Changing a nanobody against a Pseudonocardiaceae amidase

Target, an amidase from Pseudonocardiaceae (possibly one domain of it): MRIAITLAAAAIALSACGMPDQDSDQGADGSPQAAPTTETTTSAPATAQTTEKPRSTPSAGTKQVRIVDFVFEPGDITVPVGTTVVWQQLDDSTHTVDFDDGEKSGDMAKGDTYRHTFDTPGKYPYLCFYHPRMTGTVTVTG

Starting nanobody, numbered sequentially rather than by an antibody scheme: QVQLQESGGGLVQPGGSLRLSCAASGTGASLFGAGWYRQAPGKERELVASIASNGGTRYAESVEGRFTISRDNVKNTLYLQMNSLKPEDTAMYYCRDMDRGSWGQGTQVTVSS

Folding the sequences together gives this model.
């Protein structure tokens, strides 16, 4: 058995396996396949600037963090409230995203993603459980 | 270059105990971050217990209080003491090196009356 779990995404074998994940979902996999959400059509052109809006929340925001070579890259980010941050695990090692406030990703193998949407301004430090010197911070403004 | 070998599985009655071992060998065979996963037939592999490089441990809710993970840094061996075994603990158990991402071949645990 190979990386079955990691391949929860890639077990999509042929039906979609050739994708540099743009989104696809091939078929329905019981393992959480996160594909569809990422295509936040919110980037839809015209809407983004309805302008007449005073308190805009640019709810279309998504920010990527790569987990690679035992670091979170970028390690420190600042995003507006409402942003969804997506961690992509690219290491053969196992990592986690463990926030000081108790929110946790669980174990992430190569190819896994973890998403969290921040709705409250503040600073959110986090680390990897297995490698505590791997740290990062999400600062949420609003 | 690091090889992982599990042992200690077998058939046991409900309520019984088993101790699994995972020996690491080969060049650079240190196990600092490591864990045990299990896979029952028809199910996905799931984490059972893990230990971080600093010694912190973590357990699946279904085994907390019954299983204990430990590590012997001199022997480069990871252990899983399993007490109060239940039929739902039946699975193939795999050791994983969390730092290198390698897996062992697995050892079968069967809990059956």
């Amino acid at each position: 058995m190979r990386i079955a779990i990691t391949l929860a995404a890639a077990a999509i074998a042929l039906s979609a396996c050739g994708m540099p994940d743009q989104d696809s979902d091939q078929g329905a996999d019981g393992s959480p396949q996160a594909a569809p959400t990422t295509e936040t059509t919110t980037s839809a052109p015209a809407t983004a600037q309805t302008t007449e809006k005073p308190r805009s929340t640019p709810s279309a925001g998504t920010k990527q963090v790569r987990i690679v070579d035992f670091v979170f890259e970028p390690g420190d980010i600042t995003v507006p409230v409402g942003t969804t941050v997506v961690w992509q695990q690219l290491d053969d090692s196992t990592h986690t995203v463990d926030f000081d406030d108790g929110e946790k990703s669980g174990d992430m193998a190569k190819g896994d993603t973890y998403r969290h949407t921040f709705d409250t301004p503040g600073k959110y430090p986090y680390l990897c459980f297995y490698h505590p010197r791997m740290t990062g911070t999400v600062t949420v403004t609003g | 270059q690091v090889q992982l070998q599990e042992s200690g599985g077998g058939l046991v009655q409900p309520g019984g105990s088993l101790r699994l071992s995972c020996a690491a060998s080969g060049t650079g065979a240190s196990l600092f971050g490591a864990g045990w996963y299990r896979q029952a037939p028809g199910k996905e592999r799931e984490l059972v217990a893990s230990i971080a490089s600093n010694g912190g441990t973590r357990y699946a809710e279904s085994v907390e209080g019954r299983f204990t993970i430990s590590r012997d840094n001199v022997k480069n061996t990871l252990y899983l003491q399993m007490n109060s075994l239940k039929p739902e603990d039946t699975a193939m158990y795999y050791c994983r090196d969390m730092d290198r991402g390698s897996w062992g071949q697995g050892t079968q645990v069967t809990v059956s009356s």

All structures and outcomes here are computed predictions, and none has been tested by experiment.

The first step changes the starting nanobody, our initial reference, with S53V in CDR2 and D99T in CDR3, and is predicted to diminish binding. The binder's Ser53 hydrogen-bonds to the backbone of target Tyr130, while its Asp99 bonds to target His131 and, through the backbone, to target Ser93. Valine has no hydroxyl and threonine no carboxylate, so either loss could matter. The variant cannot be placed reliably on the target, which leaves its own contacts unknown.

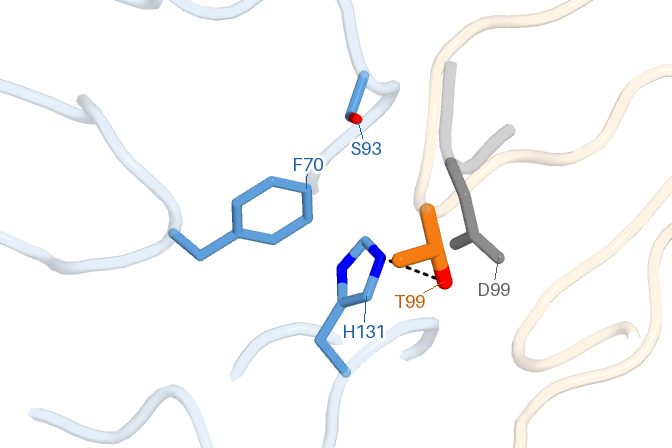
D99T beside target Phe70, Ser93 and His131, with the old side chain in gray, the new one in orange and the target's residues in blue. Throughout, dashed lines are the polar contacts of just the one model drawn; a bond that most other predictions lack is treated as absent in the text.

A52I and M98A, again made on the starting design, are also predicted to diminish binding. In the reference, Ala52 of CDR2 rests against target Phe129 and Tyr130, and Met98 of CDR3 lies against target Thr94 and Tyr130 while pairing its backbone with that of Thr94. No dependable pose emerges for the variant. Isoleucine may crowd the aromatic rings, and alanine may leave a gap where methionine was.

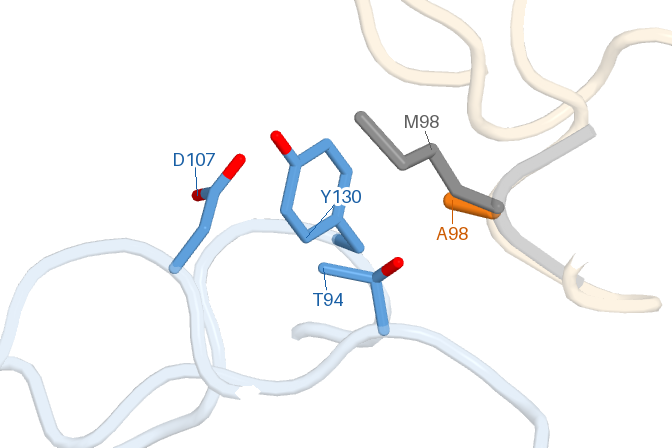
M98A with target Thr94, Asp107 and Tyr130.

Pairing N54I in CDR2 with G101D in CDR3 is predicted to diminish binding. Both sit at the rim, where the binder's Asn54 grazes target Pro132 and its Gly101 just reaches target Asp92 and Ser93. Such faint contacts do not explain the result, and the variant's placement is uncertain, though a new carboxylate near Asp92 might be repelled.

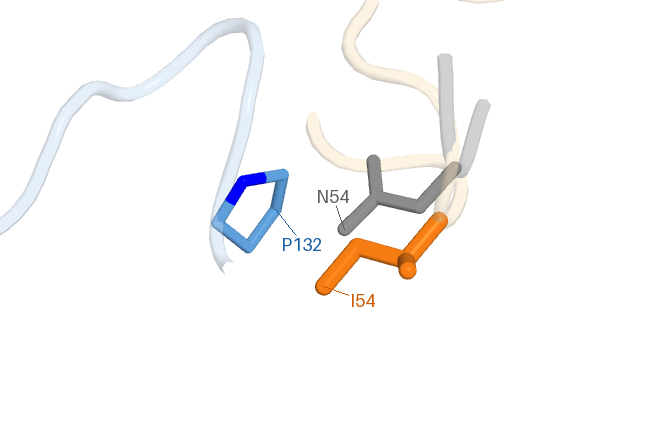
N54I next to target Pro132.

Two CDR3 changes, R96G and R100K, are together predicted to diminish binding. The binder's Arg96 hydrogen-bonds to target Thr94, whereas its Arg100 only brushes target Asp92 and Ser93. Lysine keeps the charge, but glycine removes a bonding side chain and may loosen the loop. That makes R96G the likelier cause, although the two are not separated and the new complex is too uncertain to read.

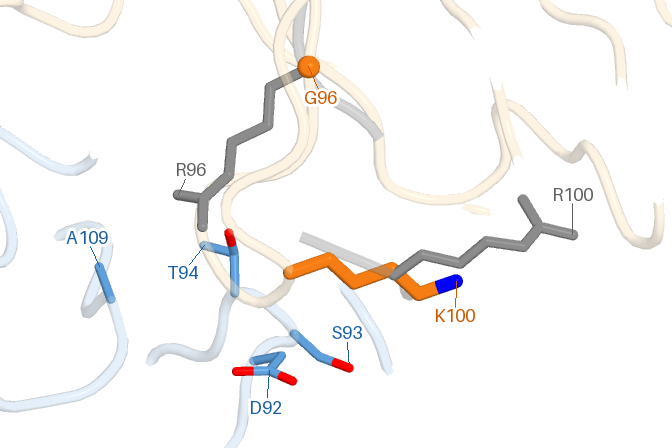
R96G and R100K, laid onto the reference pose, with target Asp92, Ser93, Thr94 and Ala109.

The next step combines L31I, G56N and M98Q, one in each CDR, and is predicted to boost binding. The binder's Gln98 keeps methionine's backbone pairing with target Thr94 and its packing against Thr94 and Tyr130, and adds hydrogen bonds to both. An amide on a side chain of similar reach seems well suited to these hydroxyl-bearing residues. Binder Asn56 now leans on target Phe129, which glycine hardly reached, and binder Ser50 also comes against that ring. Position 31 makes no lasting contact with either side chain. The gain probably comes from positions 56 or 98, but cannot be assigned to one. All three changes enter the new reference.

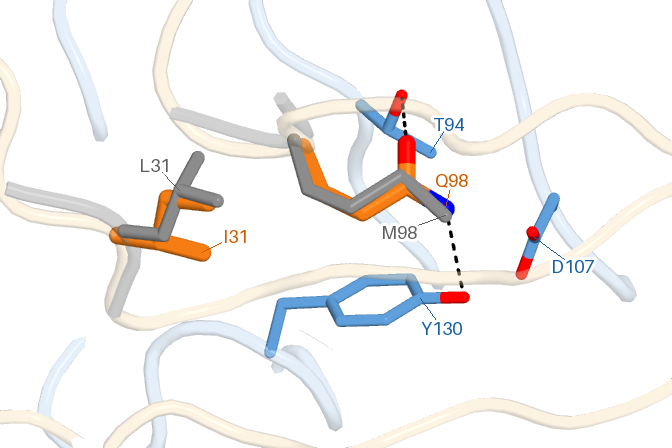
M98Q and L31I, shown with target Thr94, Asp107 and Tyr130.

On this reference, the CDR2 changes S50T, I51M and S53K are predicted to diminish binding sharply. The two binder serines hold target Tyr130 between them. Ser50 hydrogen-bonds to it and packs against it and Phe129, while Ser53 bonds to its backbone, including a link from main chain to main chain. Binder Ile51 has only marginal contact. The variant finds no convincing pose, perhaps because these close polar contacts leave little room for an extra methyl or a long lysine.

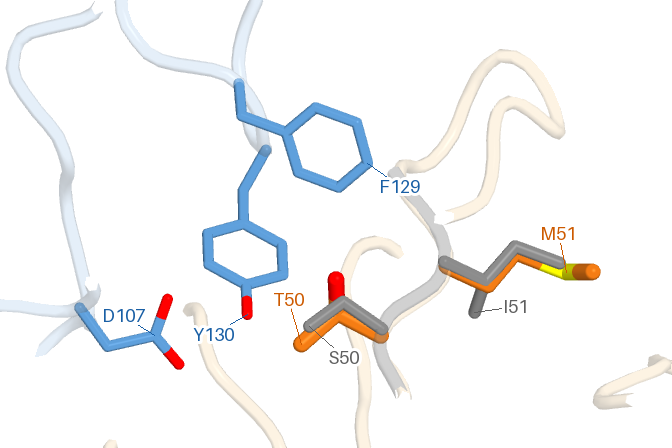
S50T and I51M, superposed on the reference pose, with target Asp107, Phe129 and Tyr130.

Introducing rings in all three CDRs with A34W, S53F and G101H is predicted to diminish binding greatly. In the reference, Ala34 skims target Tyr130 and Gly101 skims target Asp92 and Ser93, but light contact need not mean spare room. Phenylalanine also takes away the hydroxyl that Ser53 offers to the Tyr130 backbone. Crowding and lost hydrogen bonding are both plausible, with no trustworthy pose to decide between them.

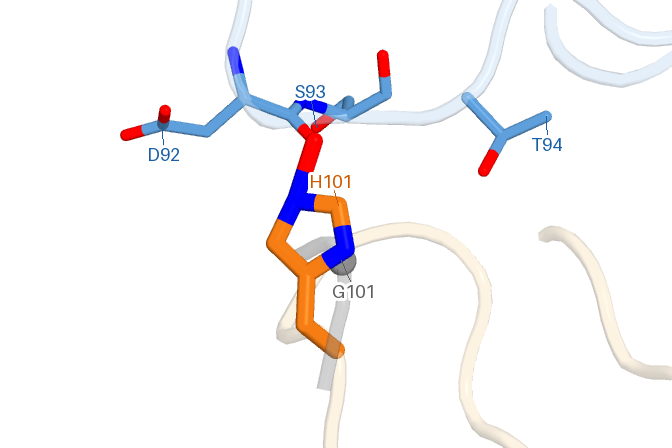
G101H near target Asp92, Ser93 and Thr94.

With S30G and F32Y in CDR1, binding is predicted to stay about the same. Neither position touches the target consistently before or after the change, which probably explains the tolerance. The pair is not carried forward.

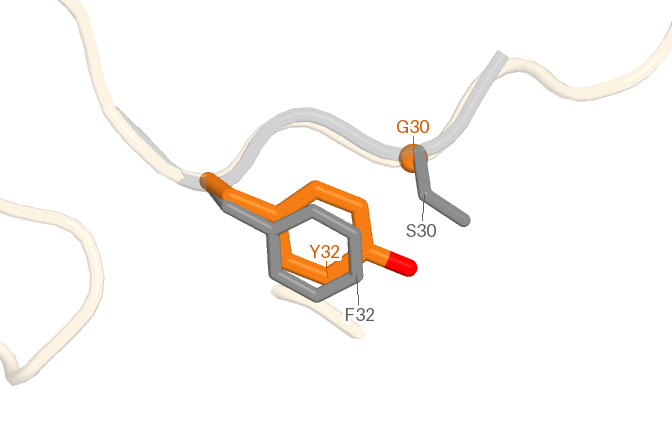
S30G and F32Y, with the old binder laid onto the new pose and no target residue near enough to draw.

S50T, A52S and D99E come next, and are predicted to diminish binding by a wide margin. Each is chemically conservative, but each alters a binder residue that is directly engaged: Ser50 and Ala52 with target Phe129 and Tyr130, and Asp99 with target Ser93 and His131. The variant has no well-defined placement. The likely lesson is that at least one of these sites is sensitive to as little as an added methyl, hydroxyl or methylene.

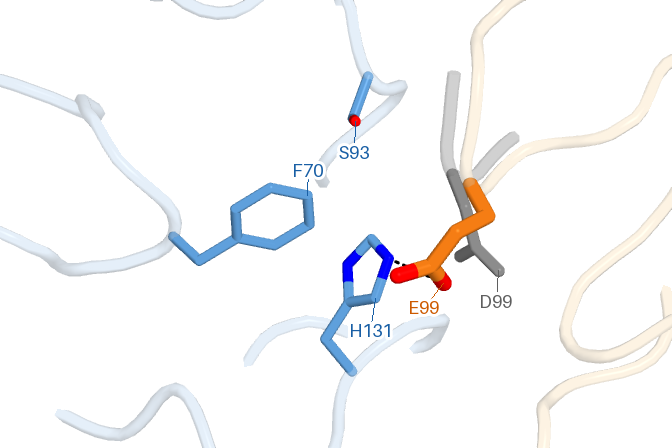
D99E with target Phe70, Ser93 and His131.

Together, G33A in CDR1 and N54D in CDR2 are predicted to boost binding greatly. Where the binder's Gly33 scarcely met target Tyr130, the methyl of Ala33 now packs against it, plausibly filling a small gap and stiffening the loop. Binder Asp54 sits against target Pro132, as Asn54 already does in the preceding reference, so any benefit of its charge is not apparent from the contacts. The new packing is the visible difference, but neither change is tested alone. Both are kept, and this design becomes the reference.

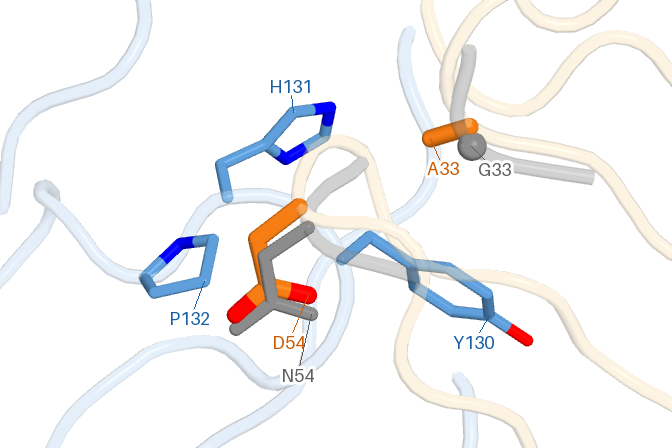
G33A and N54D beside target Tyr130, His131 and Pro132.

The hydrophobic changes A52I, R58L and D99I are predicted to diminish binding severely. Arg58, in the binder's CDR2, forms a salt bridge with target Asp98 and lies along target Phe129, although it is also close to the positive charge of target Lys104. Leucine would remove that possible repulsion but forfeit the salt bridge. Isoleucine at binder position 99 has no side-chain group to bond with target His131, and at 52 it may again be too bulky. These remain inferences, as the variant cannot be positioned with confidence.

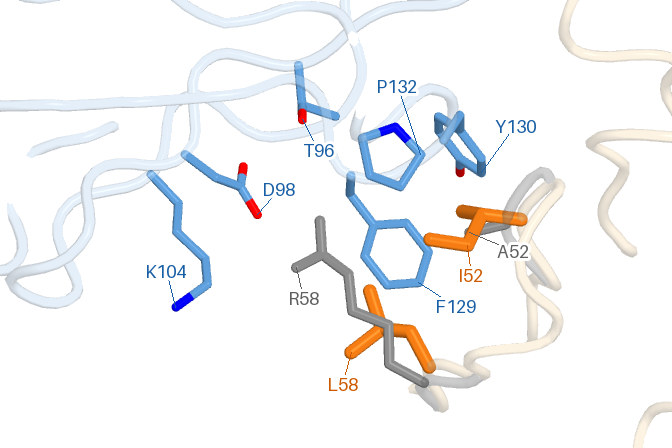
R58L and A52I, laid onto the reference pose, with target Asp98, Lys104, Phe129 and Tyr130.

An all-polar set, S50N, D54E and D99E, is likewise predicted to diminish binding strongly. Each lengthens a binder side chain that already reaches its target partner: Ser50 reaches Tyr130, Asp54 reaches Pro132 and Asp99 reaches His131. Every charge is conserved, yet no reliable complex results, which suggests that length and geometry matter as well as polarity.

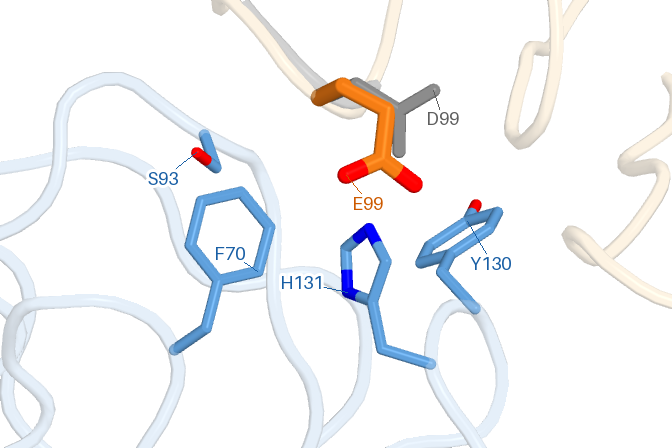
D99E, superposed on the reference pose, with target Phe70, Ser93, Tyr130 and His131.

The step carrying N56V, Q98Y and R100Y is predicted to diminish binding markedly. Valine puts a branched side chain where binder Asn56 meets target Phe129. Tyrosine can hydrogen-bond, but its long, rigid ring is unlikely to reproduce the bonds from binder Gln98 to target Thr94 and Tyr130. Binder Arg100 is peripheral and seems less likely to matter, though the variant's pose is too doubtful to tell.

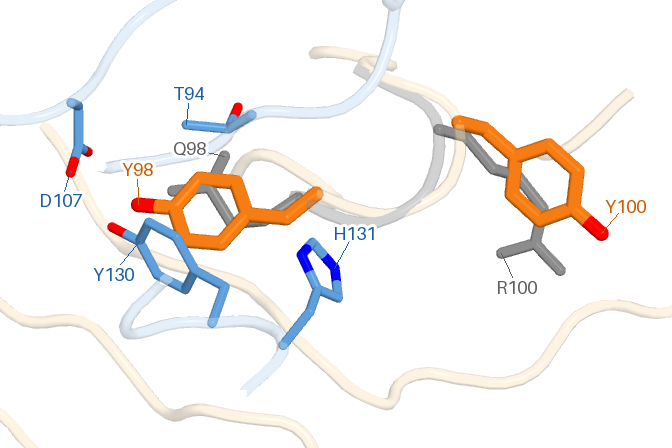
Q98Y and R100Y, placed on the reference pose, with target Thr94, Asp107, Tyr130 and His131.

When two arginines are replaced by R58L and R96S, the pair is predicted to diminish binding greatly. Leucine cannot make the salt bridge to target Asp98, and serine is probably too short to inherit the hydrogen bond to target Thr94. The binder also loses positive charge opposite a site bearing several aspartates. The variant settles into no credible pose, in keeping with the earlier steps that removed either arginine.

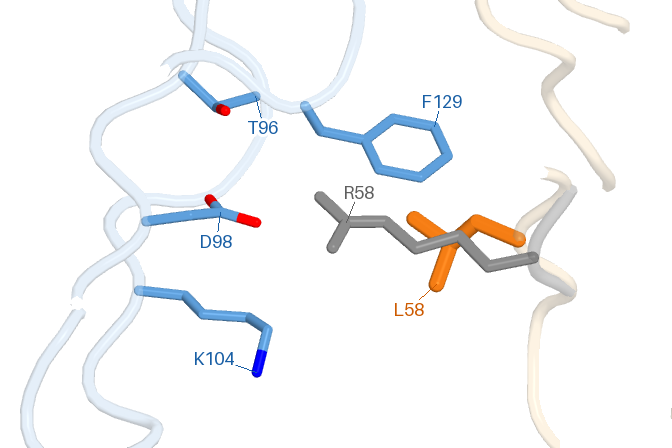
R58L, laid onto the reference pose, with target Thr96, Asp98, Lys104 and Phe129.

The adjacent CDR3 changes Q98F and D99N are predicted to diminish binding steeply. Here the new contacts can be read. Binder Phe98 retains the backbone pairing with target Thr94 and the packing against Thr94 and Tyr130, but loses glutamine's hydrogen bonds to both. Binder Asn99 keeps the bonds to target Ser93 and His131 and even gains contact with target Phe70. Extra packing apparently does not make up for the lost amide at 98, the lost charge at 99, or both.

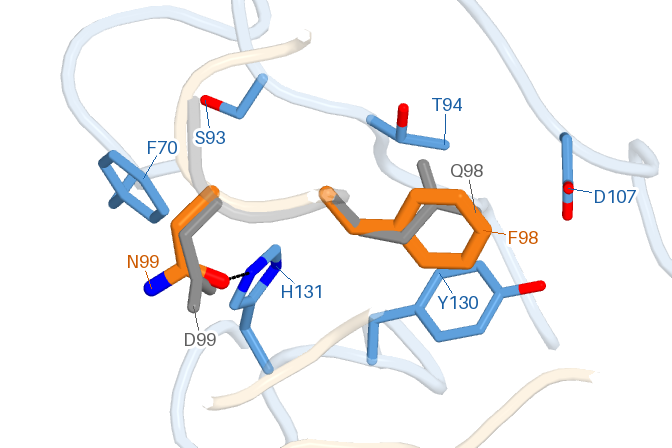
Q98F and D99N among target Phe70, Ser93, Thr94, Tyr130 and His131.

D54L with Q98M, which restores the original methionine, is predicted to diminish binding. Binder Leu54 still lies against target Pro132, and binder Met98 keeps the packing and backbone pairing, but the side-chain hydrogen bonds to target Thr94 and Tyr130 disappear and the pose shifts. This supports a preference for glutamine at 98, although removing the charge at 54 could contribute too.

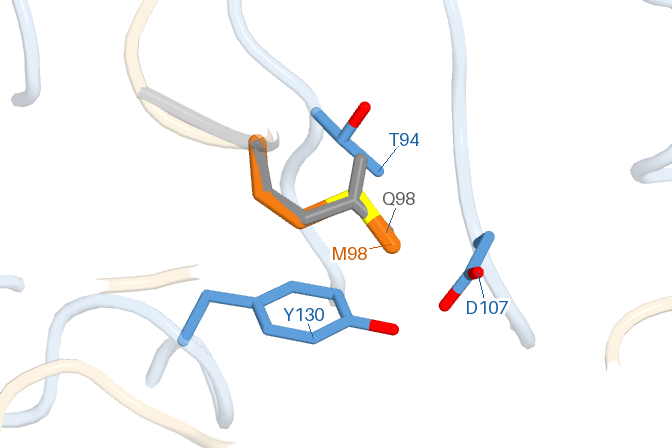
Q98M with target Thr94, Asp107 and Tyr130, the old binder being laid onto the new pose.

Three consecutive CDR2 changes, N56F, T57F and R58M, are predicted to diminish binding heavily. In the reference, Asn56 and Arg58 both rest on target Phe129, and Thr57 just grazes it. More hydrophobic neighbors might seem to suit that ring, but the variant has no clear binding mode. The phenylalanines may be too large, and methionine cannot pair with the charge of target Asp98.

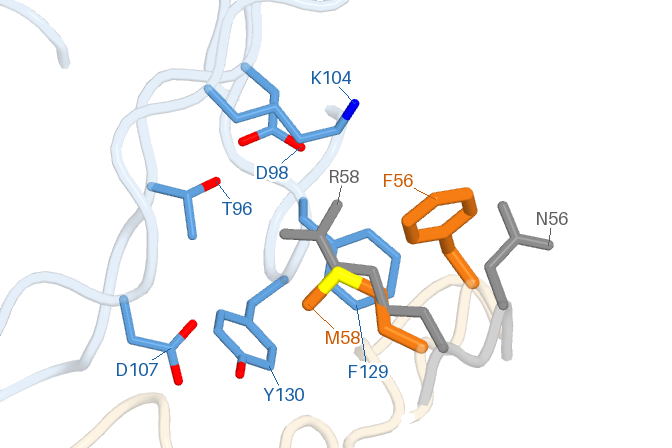
R58M and N56F, superposed on the reference pose, with target Asp98, Lys104, Phe129 and Tyr130.

A34R, S50R and Q98M in combination are predicted to diminish binding sharply. The arginines replace small binder residues next to target Tyr130, with Ala34 at the edge of contact and Ser50 hydrogen-bonded to it, while methionine again gives up the amide at 98. The resulting pose is unreliable, but crowding and lost hydrogen bonds around Tyr130 would account for the outcome.

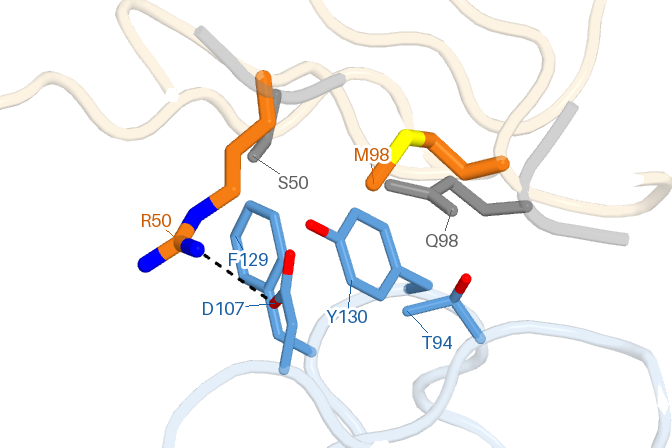
Q98M and S50R with target Thr94, Asp107, Phe129 and Tyr130.

The best design is therefore the reference carrying L31I, G33A, N54D, G56N and M98Q. It is predicted to bind far better than the starting nanobody, with moderate confidence in the modelled interface.

Final nanobody: QVQLQESGGGLVQPGGSLRLSCAASGTGASIFAAGWYRQAPGKERELVASIASDGNTRYAESVEGRFTISRDNVKNTLYLQMNSLKPEDTAMYYCRDQDRGSWGQGTQVTVSS

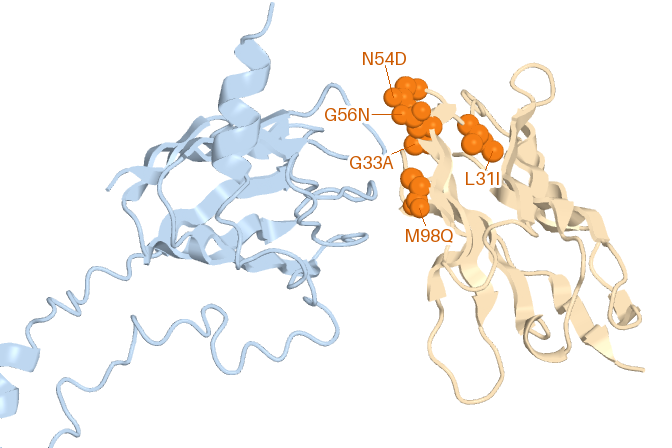
The whole final complex, with the target in pale blue, the binder in pale orange and the side chains that differ from the start as orange spheres.

The predictions favor a binder that surrounds target Phe129 and Tyr130 with small, closely fitted side chains: alanine at 33 and 52 for packing, serine at 50 and 53 for hydrogen bonds, and asparagine at 56, with aspartate at 54 against the nearby target Pro132. In CDR3 they favor glutamine at 98, which both packs and bonds with target Thr94 and Tyr130, supported by arginine at 96 reaching Thr94 and aspartate at 99 engaging target Ser93 and His131. Binder Arg58 supplies the salt bridge to target Asp98. Framework Tyr37 hydrogen-bonds to target Asp107, though it is never varied.

The predictions disfavor larger side chains at binder positions 50, 52 and 53, aromatic rings at 98, replacement of Asp99, and loss of the arginines at 58 and 96, whereas positions 30 to 32 tolerate the changes tried. Because every step alters several residues, these preferences are inferred from combinations. Taken together, they favor modest additions that preserve the existing polar contacts over exchanging those contacts for hydrophobic bulk.